Nanobody substitutions against a DUF1364 domain-containing protein

Target, a DUF1364 domain-containing protein: MSKSNKLRNSARGQECNIRIPSVCNFNPETTILAHVGSGAGWGGKSRDIEGSFCCSACHDAIDGRTRTPFTAIELKLWAKEGAERTREHWEQIGLIKVPA

Starting nanobody, numbered sequentially along the chain: QVQLVESGGGLVQAGGSLRLSCAASGFNIEENSMHWYRQAPGKEREWVAAISSDVGPEHYADSVKGRFTISRDNAKNTVYLQMNSLKPEDTAVYYCNVIIELSPLGLRRYWGQGTQVTVSS

Predicted complex (target, then binder):
Amino acid sequence: MSKSNKLRNSARGQECNIRIPSVCNFNPETTILAHVGSGAGWGGKSRDIEGSFCCSACHDAIDGRTRTPFTAIELKLWAKEGAERTREHWEQIGLIKVPA
Amino acid sequence: QVQLVESGGGLVQAGGSLRLSCAASGFNIEENSMHWYRQAPGKEREWVAAISSDVGPEHYADSVKGRFTISRDNAKNTVYLQMNSLKPEDTAVYYCNVIIELSPLGLRRYWGQGTQVTVSS
């Protein structure tokens, strides 16, 4: 199993790490690994490593499929914080190495 | 430099009211959405309310709807949280917060130092 497959599978049953206020459904059954990195550039086989555990409602919001009462820069920050929490989780369970 | 300074906290009996203030400097609150969070001892910070810049109405966590009102005075660059019908469960340090993109630091979250609210039964 590739490292990317292990990262995606690790999202199963996890709580959302993005947690947009009033949007997050907090349902771990909907959690997937959402890609929240740069998005525009080509170059990273590590796009899964830049992702966040994300419930279905937060995922729809950050991808622009649903409207929220929040600004784009707020959504961007919450996604960034979610990715940081997700990397911390992976480090704690040994799926990735601690970076410098 | 971005600075947020909360005030107005104190000790109040259940059922009472307080008004919190958040004085902002280093940016214009009129152009930014502003938030209140709170943190009870031993718990994570919890979102309470937001007031939008130009994009929408005020928003509240379910636990405070109908009791708390967020507002702002753009001339004083200050955000308020009017807290009515206070409960012991509202006891926490209250923080205001902004997410803003400024050169050269970029996209950052800023917090004040907080103001303590204690609600006795």

All structures and effects on binding are computed, not measured, and reflect how a structure prediction model judges the interface.

1. What happens when the starting nanobody takes S52D, L107R and R109L? In CDR2, S52 hydrogen-bonds to the backbone of target P69. In CDR3, L107 rests against target I73, K76 and L77, while R109 lies on target L77 and forms a salt bridge with target E81. Result: Predicted binding is far weaker, and the model cannot place the variant reliably. Putting a charge on the greasy patch under L107 may be costly, but the three effects cannot be separated. The starting design remains the running best.

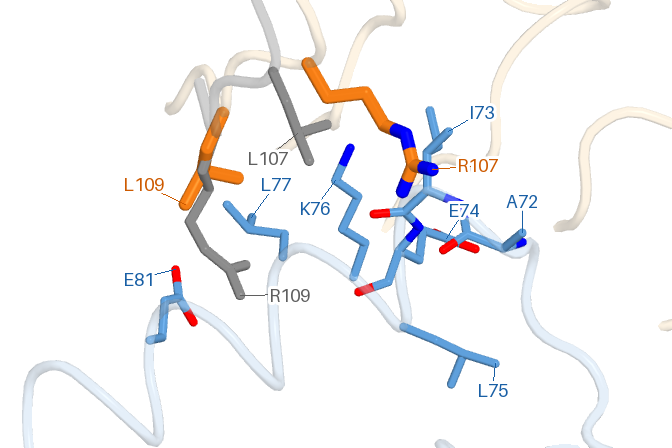
L107R and R109L overlaid on the earlier pose near target I73, K76, L77 and E81, with old side chains gray, new ones orange and target residues blue. Each close-up shows one of several predicted models, with close polar atoms joined by dashes; the description keeps to bonds found in a majority of the models.

2. How does I99L fare? This CDR3 isoleucine sits against E74, L77 and W78 on a target helix. Result: Predicted affinity falls sharply, with no dependable binding geometry. Leucine is just as large and hydrophobic but branches farther from the backbone, so the site probably depends on shape.

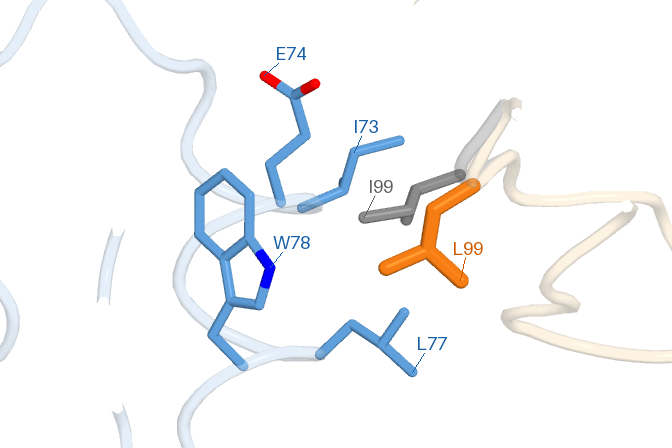
I99L overlaid on the earlier pose, with target I73, E74, L77 and W78.

3. What do H35W, L107V and R109Y do together? H35, in CDR1, contacts the rings of target F70 and W78 and hydrogen-bonds to target E74. L107 and R109 both touch target L77, and R109 pairs with target E81. Result: The variant is much less likely to bind, by the model, and its placement is uncertain. Tryptophan may crowd the histidine's site and valine may fall short of the helix, though no substitution is isolated.

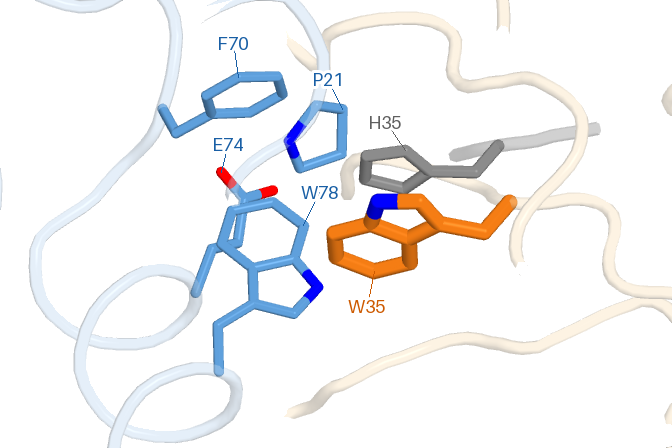
H35W with target P21, F70, E74 and W78.

4. What is the effect of I100W, at a CDR3 position with no consistent target contact? Result: The variant is predicted to bind more weakly. W100 finds no lasting contact either, but others shift. Binder S33 now rests on target E74, binder Y37 hydrogen-bonds to target W78, and binder H59 to the backbone of target P69. Meanwhile, binder H35 loses target F70 and binder I99 loses target W78. The large ring may disturb the loop, giving up packing that the new contacts do not replace.

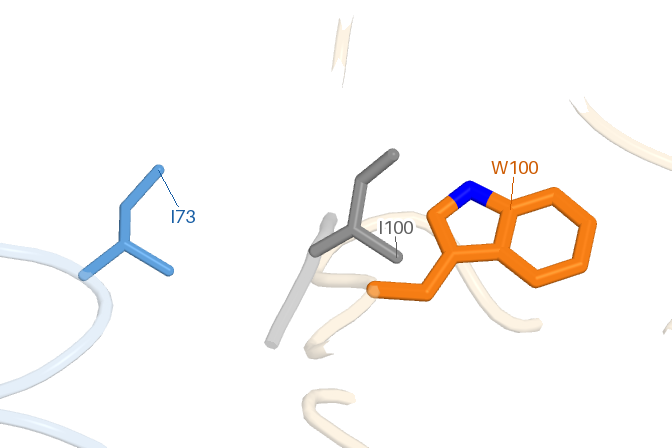
I100W with target I73.

5. What follows from H35N alone, replacing the ring that touches target F70 and W78 and hydrogen-bonds to target E74? Result: Predicted binding weakens greatly, and no convincing complex emerges. Asparagine can still donate a hydrogen bond, which suggests that histidine's ring or its exact reach matters too.

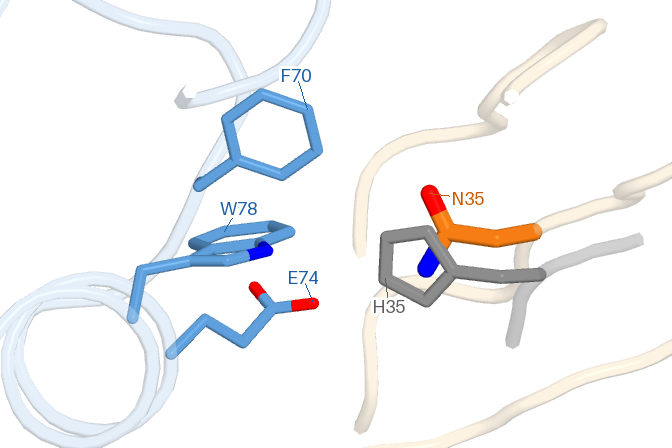
H35N with target F70, E74 and W78.

6. How do V55W, H59L and L107W combine? In CDR2, V55 grazes target P69 and H59 leans on it, while L107 covers target I73, K76 and L77. Result: The variant underperforms in silico and docks differently. L59 now meets target L77 and K80, W107 lies against target P21, P69 and F70, and W55 has no regular partner. The CDR2 and CDR3 positions have roughly traded patches, perhaps because the new hydrophobic side chains suit another orientation.

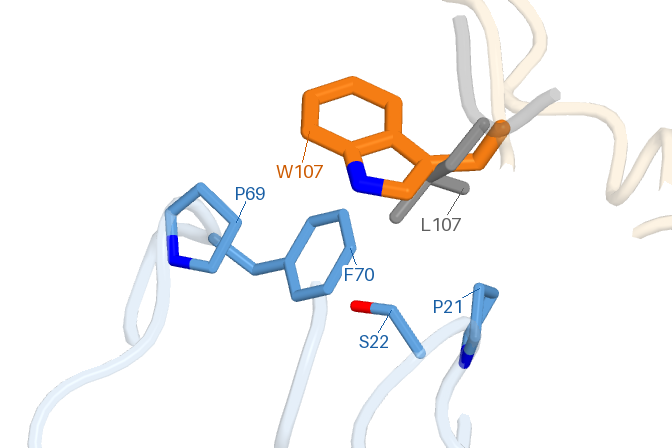
L107W with the old binder overlaid on the new pose, beside target P21, S22, P69 and F70.

7. What comes of H35G, I99Q and L107F? H35 and I99 share target E74 and W78, and I99 and L107 share target L77. Result: Predicted affinity drops steeply, leaving the binding mode unresolved. Glycine removes a ring, glutamine brings a polar group to a largely hydrophobic site, and phenylalanine adds bulk. Any of these could contribute.

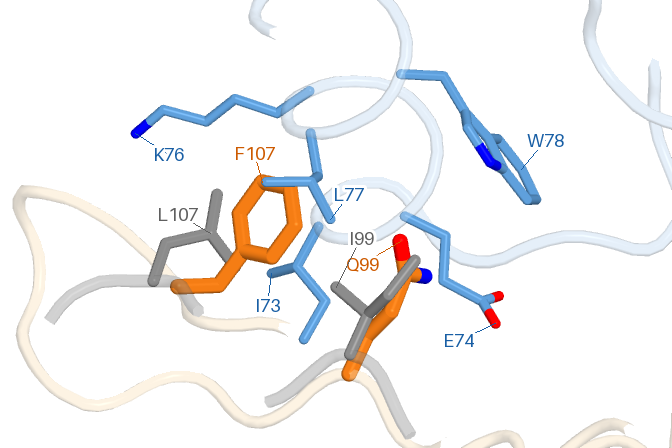
L107F and I99Q overlaid on the earlier pose, with target I73, E74, K76, L77 and W78.

8. How does the model respond to L107D, where leucine lies across target I73, K76 and L77? Result: It predicts much weaker binding and settles on no trustworthy arrangement. Aspartate could in principle pair with target K76, but this position appears to need a nonpolar surface against the neighboring isoleucine and leucine.

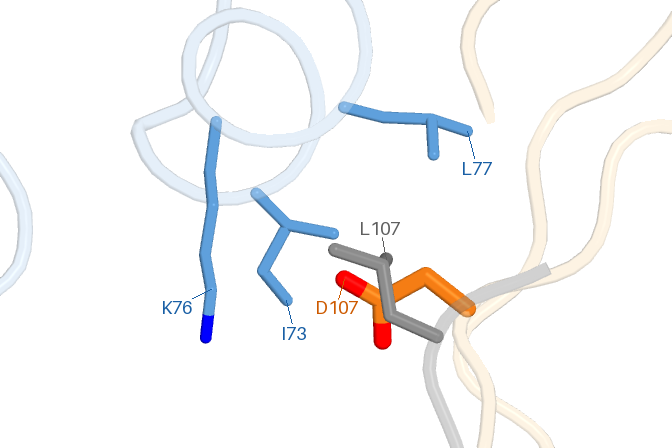
L107D with target I73, K76 and L77.

9. What happens with S33L, V55I and R109A? S33, in CDR1, brushes target T71 and E74, and V55 brushes target P69. R109 contacts target L77 and E81. Result: The variant underperforms badly in silico and cannot be docked with confidence. Leucine may be a poor neighbor for the charged target E74, but the cause cannot be assigned to one substitution. The starting design is still the running best.

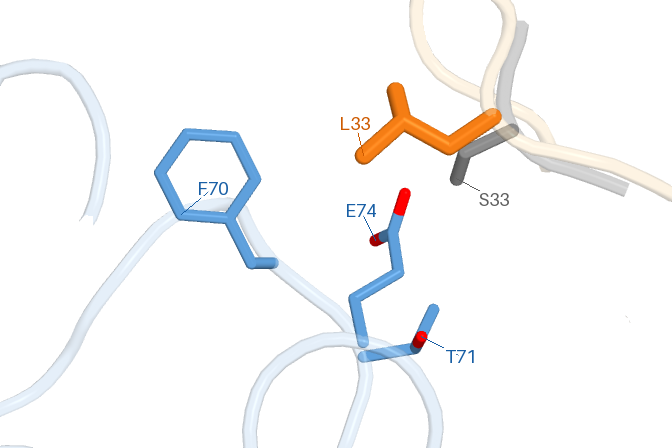
S33L with target F70, T71 and E74.

10. What does R109G do, removing the side chain that lies on target L77 and forms the salt bridge to target E81? Result: Predicted binding is stronger. G109 only skims target L77, and binder framework residue E44 comes near the like-charged target E15. These contacts do not explain the gain. Glycine may let CDR3 settle more comfortably, and the salt bridge is evidently dispensable in the model. R109G is carried forward into the new running best.

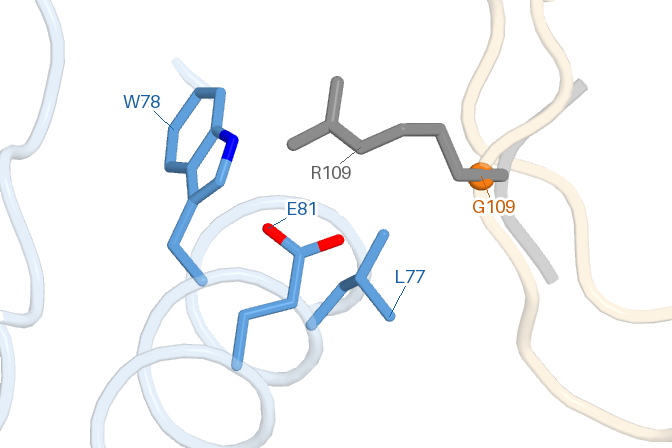
R109G with target L77, W78 and E81.

11. How does this running best respond to H35N, I99V and G109F? H35 contacts target F70, E74 and W78, I99 now spans target I73, E74, L77 and W78, and G109 is in slight contact with target L77. Result: The variant is predicted to bind far more weakly, with no reliable docking. H35N was already damaging alone in variant 5, so the loss says little about the smaller valine or the added phenylalanine.

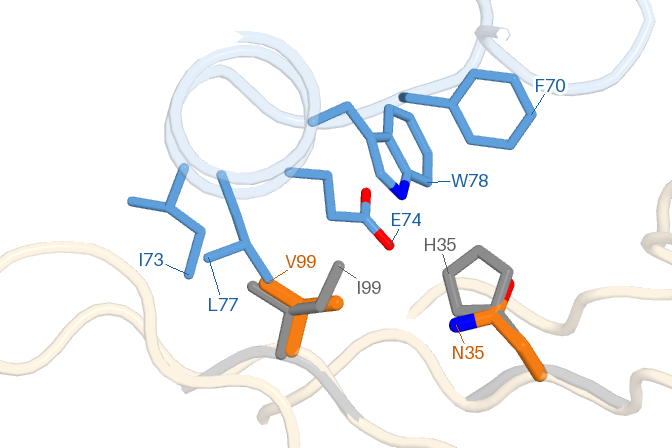
I99V and H35N overlaid on the earlier pose, with target F70, I73, E74, L77 and W78.

12. What does G109F do by itself, at the glycine that skims target L77? Result: Predicted affinity falls a long way, and the model is unsure where the nanobody sits. A rigid ring may not fit where flexible arginine did, or the loop may need glycine's backbone freedom to sit at its best.

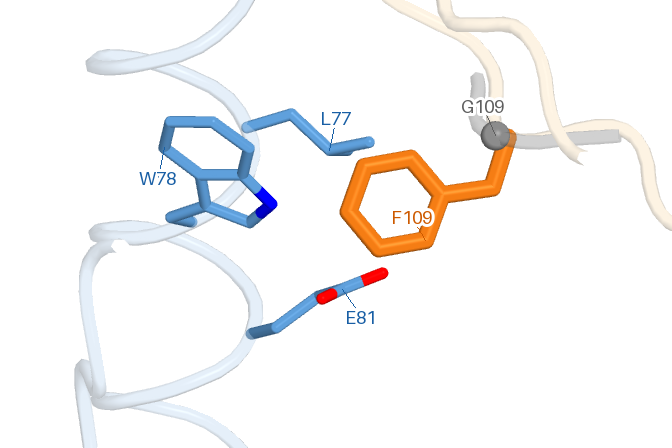
G109F overlaid on the earlier pose, with target L77, W78 and E81.

13. What is the effect of R108F, at a CDR3 arginine that only grazes target L77? Result: Binding is less likely, by the model. F108 touches target L77 just as lightly, and the backbone of binder L107 gains a hydrogen bond to target K80. The contacts leave the decline unexplained, though the ring gains no real packing in exchange for the lost charge.

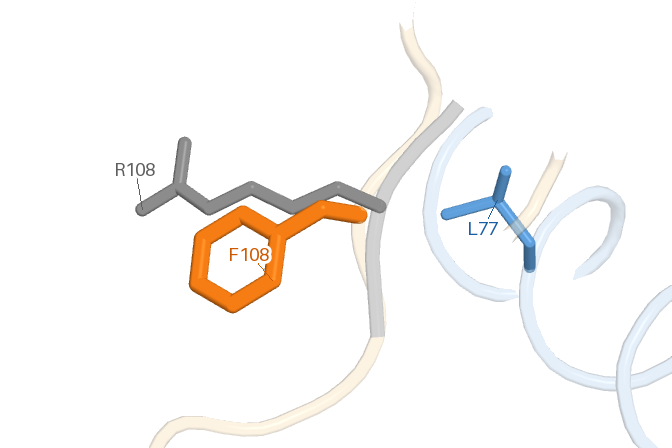
R108F with target L77.

14. How does H35Y fare in place of the histidine that meets target F70, W78 and E74? Result: Predicted binding is much weaker, and no credible complex forms. Tyrosine offers both a ring and a hydrogen-bond donor, but it is longer. Together with the asparagine result, this suggests a site closely matched to histidine's size and geometry.

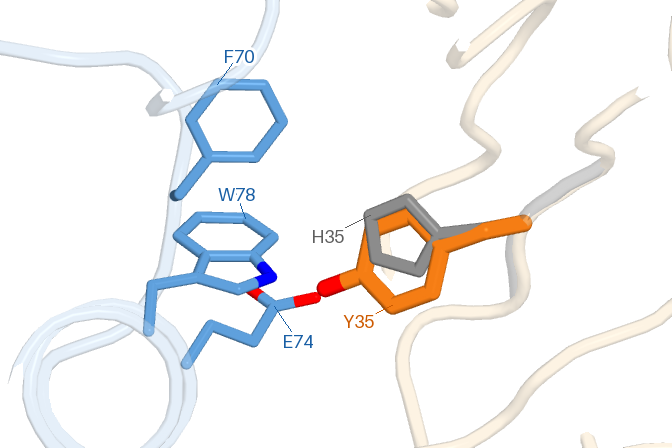
H35Y overlaid on the earlier pose, with target F70, E74 and W78.

15. What do S33N, S52R and V55D do together? S33 lightly touches target T71 and E74, while in the running best neither S52 nor V55 holds a consistent target contact. Result: Predicted affinity rises. N33 rests against target E74 and hydrogen-bonds to it, R52 lies on target P69, and D55 stays clear of the target. The amide may reach the carboxylate better than serine does, and arginine's long chain may cover the proline, but the credit cannot be divided. All three substitutions join R109G in the running best.

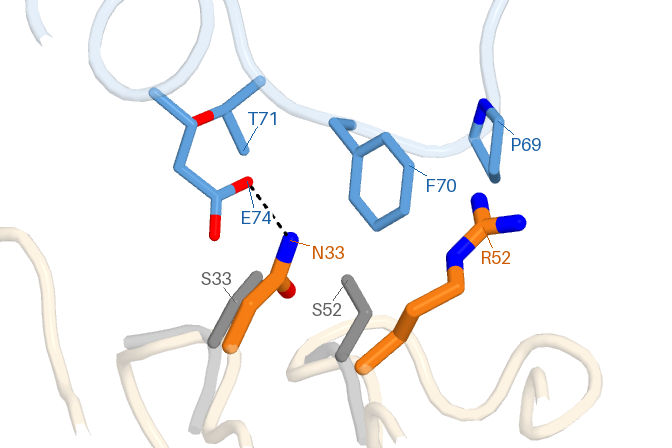
S33N and S52R with target P69, F70, T71 and E74.

16. What follows from N33S, H59Q and E101D? N33 contacts and hydrogen-bonds to target E74, H59 leans on target P69, and E101, in CDR3, brushes target I73. Result: The variant is predicted to bind much more weakly. S33 loses the hydrogen bond and only grazes target T71 and E74, whereas Q59 and D101 keep the contacts of the residues they replace. That points toward position 33, although the other substitutions may share the cost.

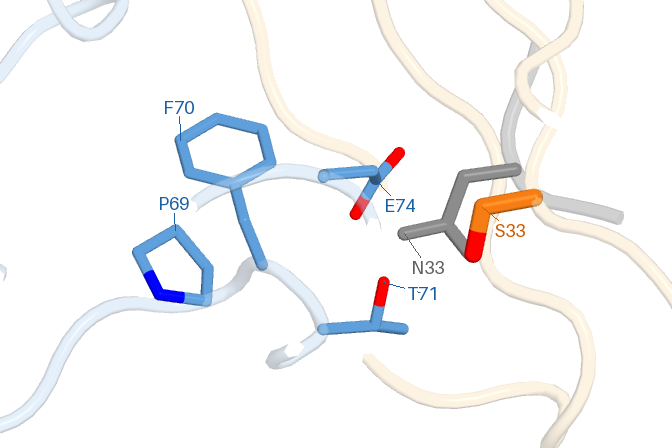
N33S with target P69, F70, T71 and E74.

17. What happens with E30S, at a CDR1 position that has no regular target contact? Result: Predicted binding is essentially unchanged. S30 also makes no lasting contact, so the charge here probably matters little. The substitution is not kept.

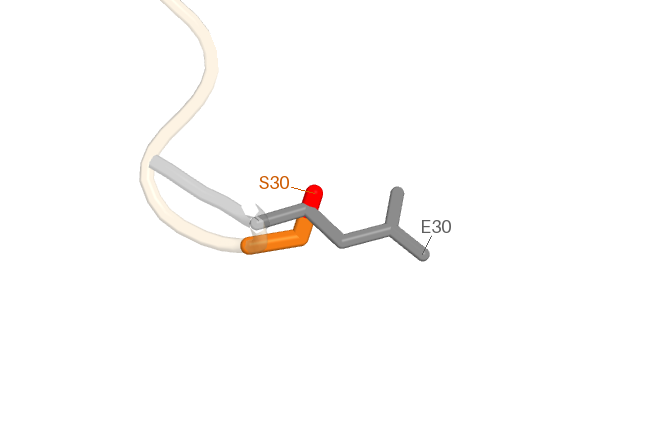
E30S, with no target residue close enough to be drawn.

The best design overall is variant 15, carrying S33N, S52R, V55D and R109G. It outperforms the starting nanobody in silico, and its interface is predicted with confidence.

Final sequence: QVQLVESGGGLVQAGGSLRLSCAASGFNIEENNMHWYRQAPGKEREWVAAIRSDDGPEHYADSVKGRFTISRDNAKNTVYLQMNSLKPEDTAVYYCNVIIELSPLGLRGYWGQGTQVTVSS

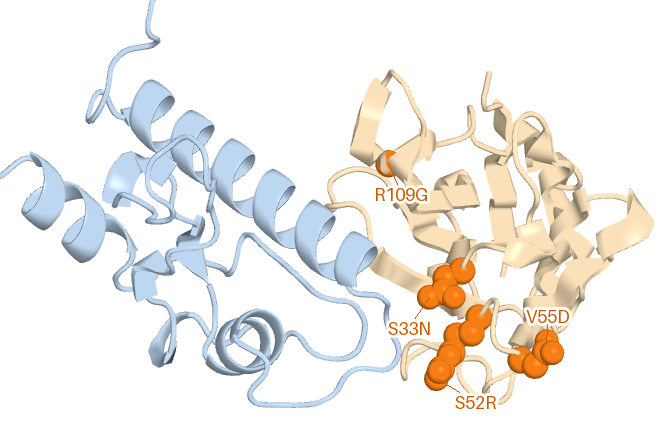
The final complex, with the target pale blue, the binder pale orange and side chains that differ from the start as orange spheres.

The predictions favor a binder that fits closely against the target helix bearing I73, E74, K76, L77 and W78. Binder I99 and L107 supply the hydrophobic packing, with isoleucine preferred even over leucine at 99. Binder H35 provides a compact ring against target F70 and W78 and a hydrogen bond to target E74. A second donor to that glutamate, binder N33, also appears useful, although it was never tested alone.

The target's loops carry the rest of the modelled interface. Binder R52 and H59 cover target P69. In the binder framework, W47 rests on target P21 and S22, and E44 forms a salt bridge with target R19, though neither framework position was varied.

At binder position 109, the predictions favor glycine over a salt bridge to target E81. They argue against replacing H35, reshaping I99, putting an acidic residue at 107, or adding large aromatic side chains at 100, 108 or 109.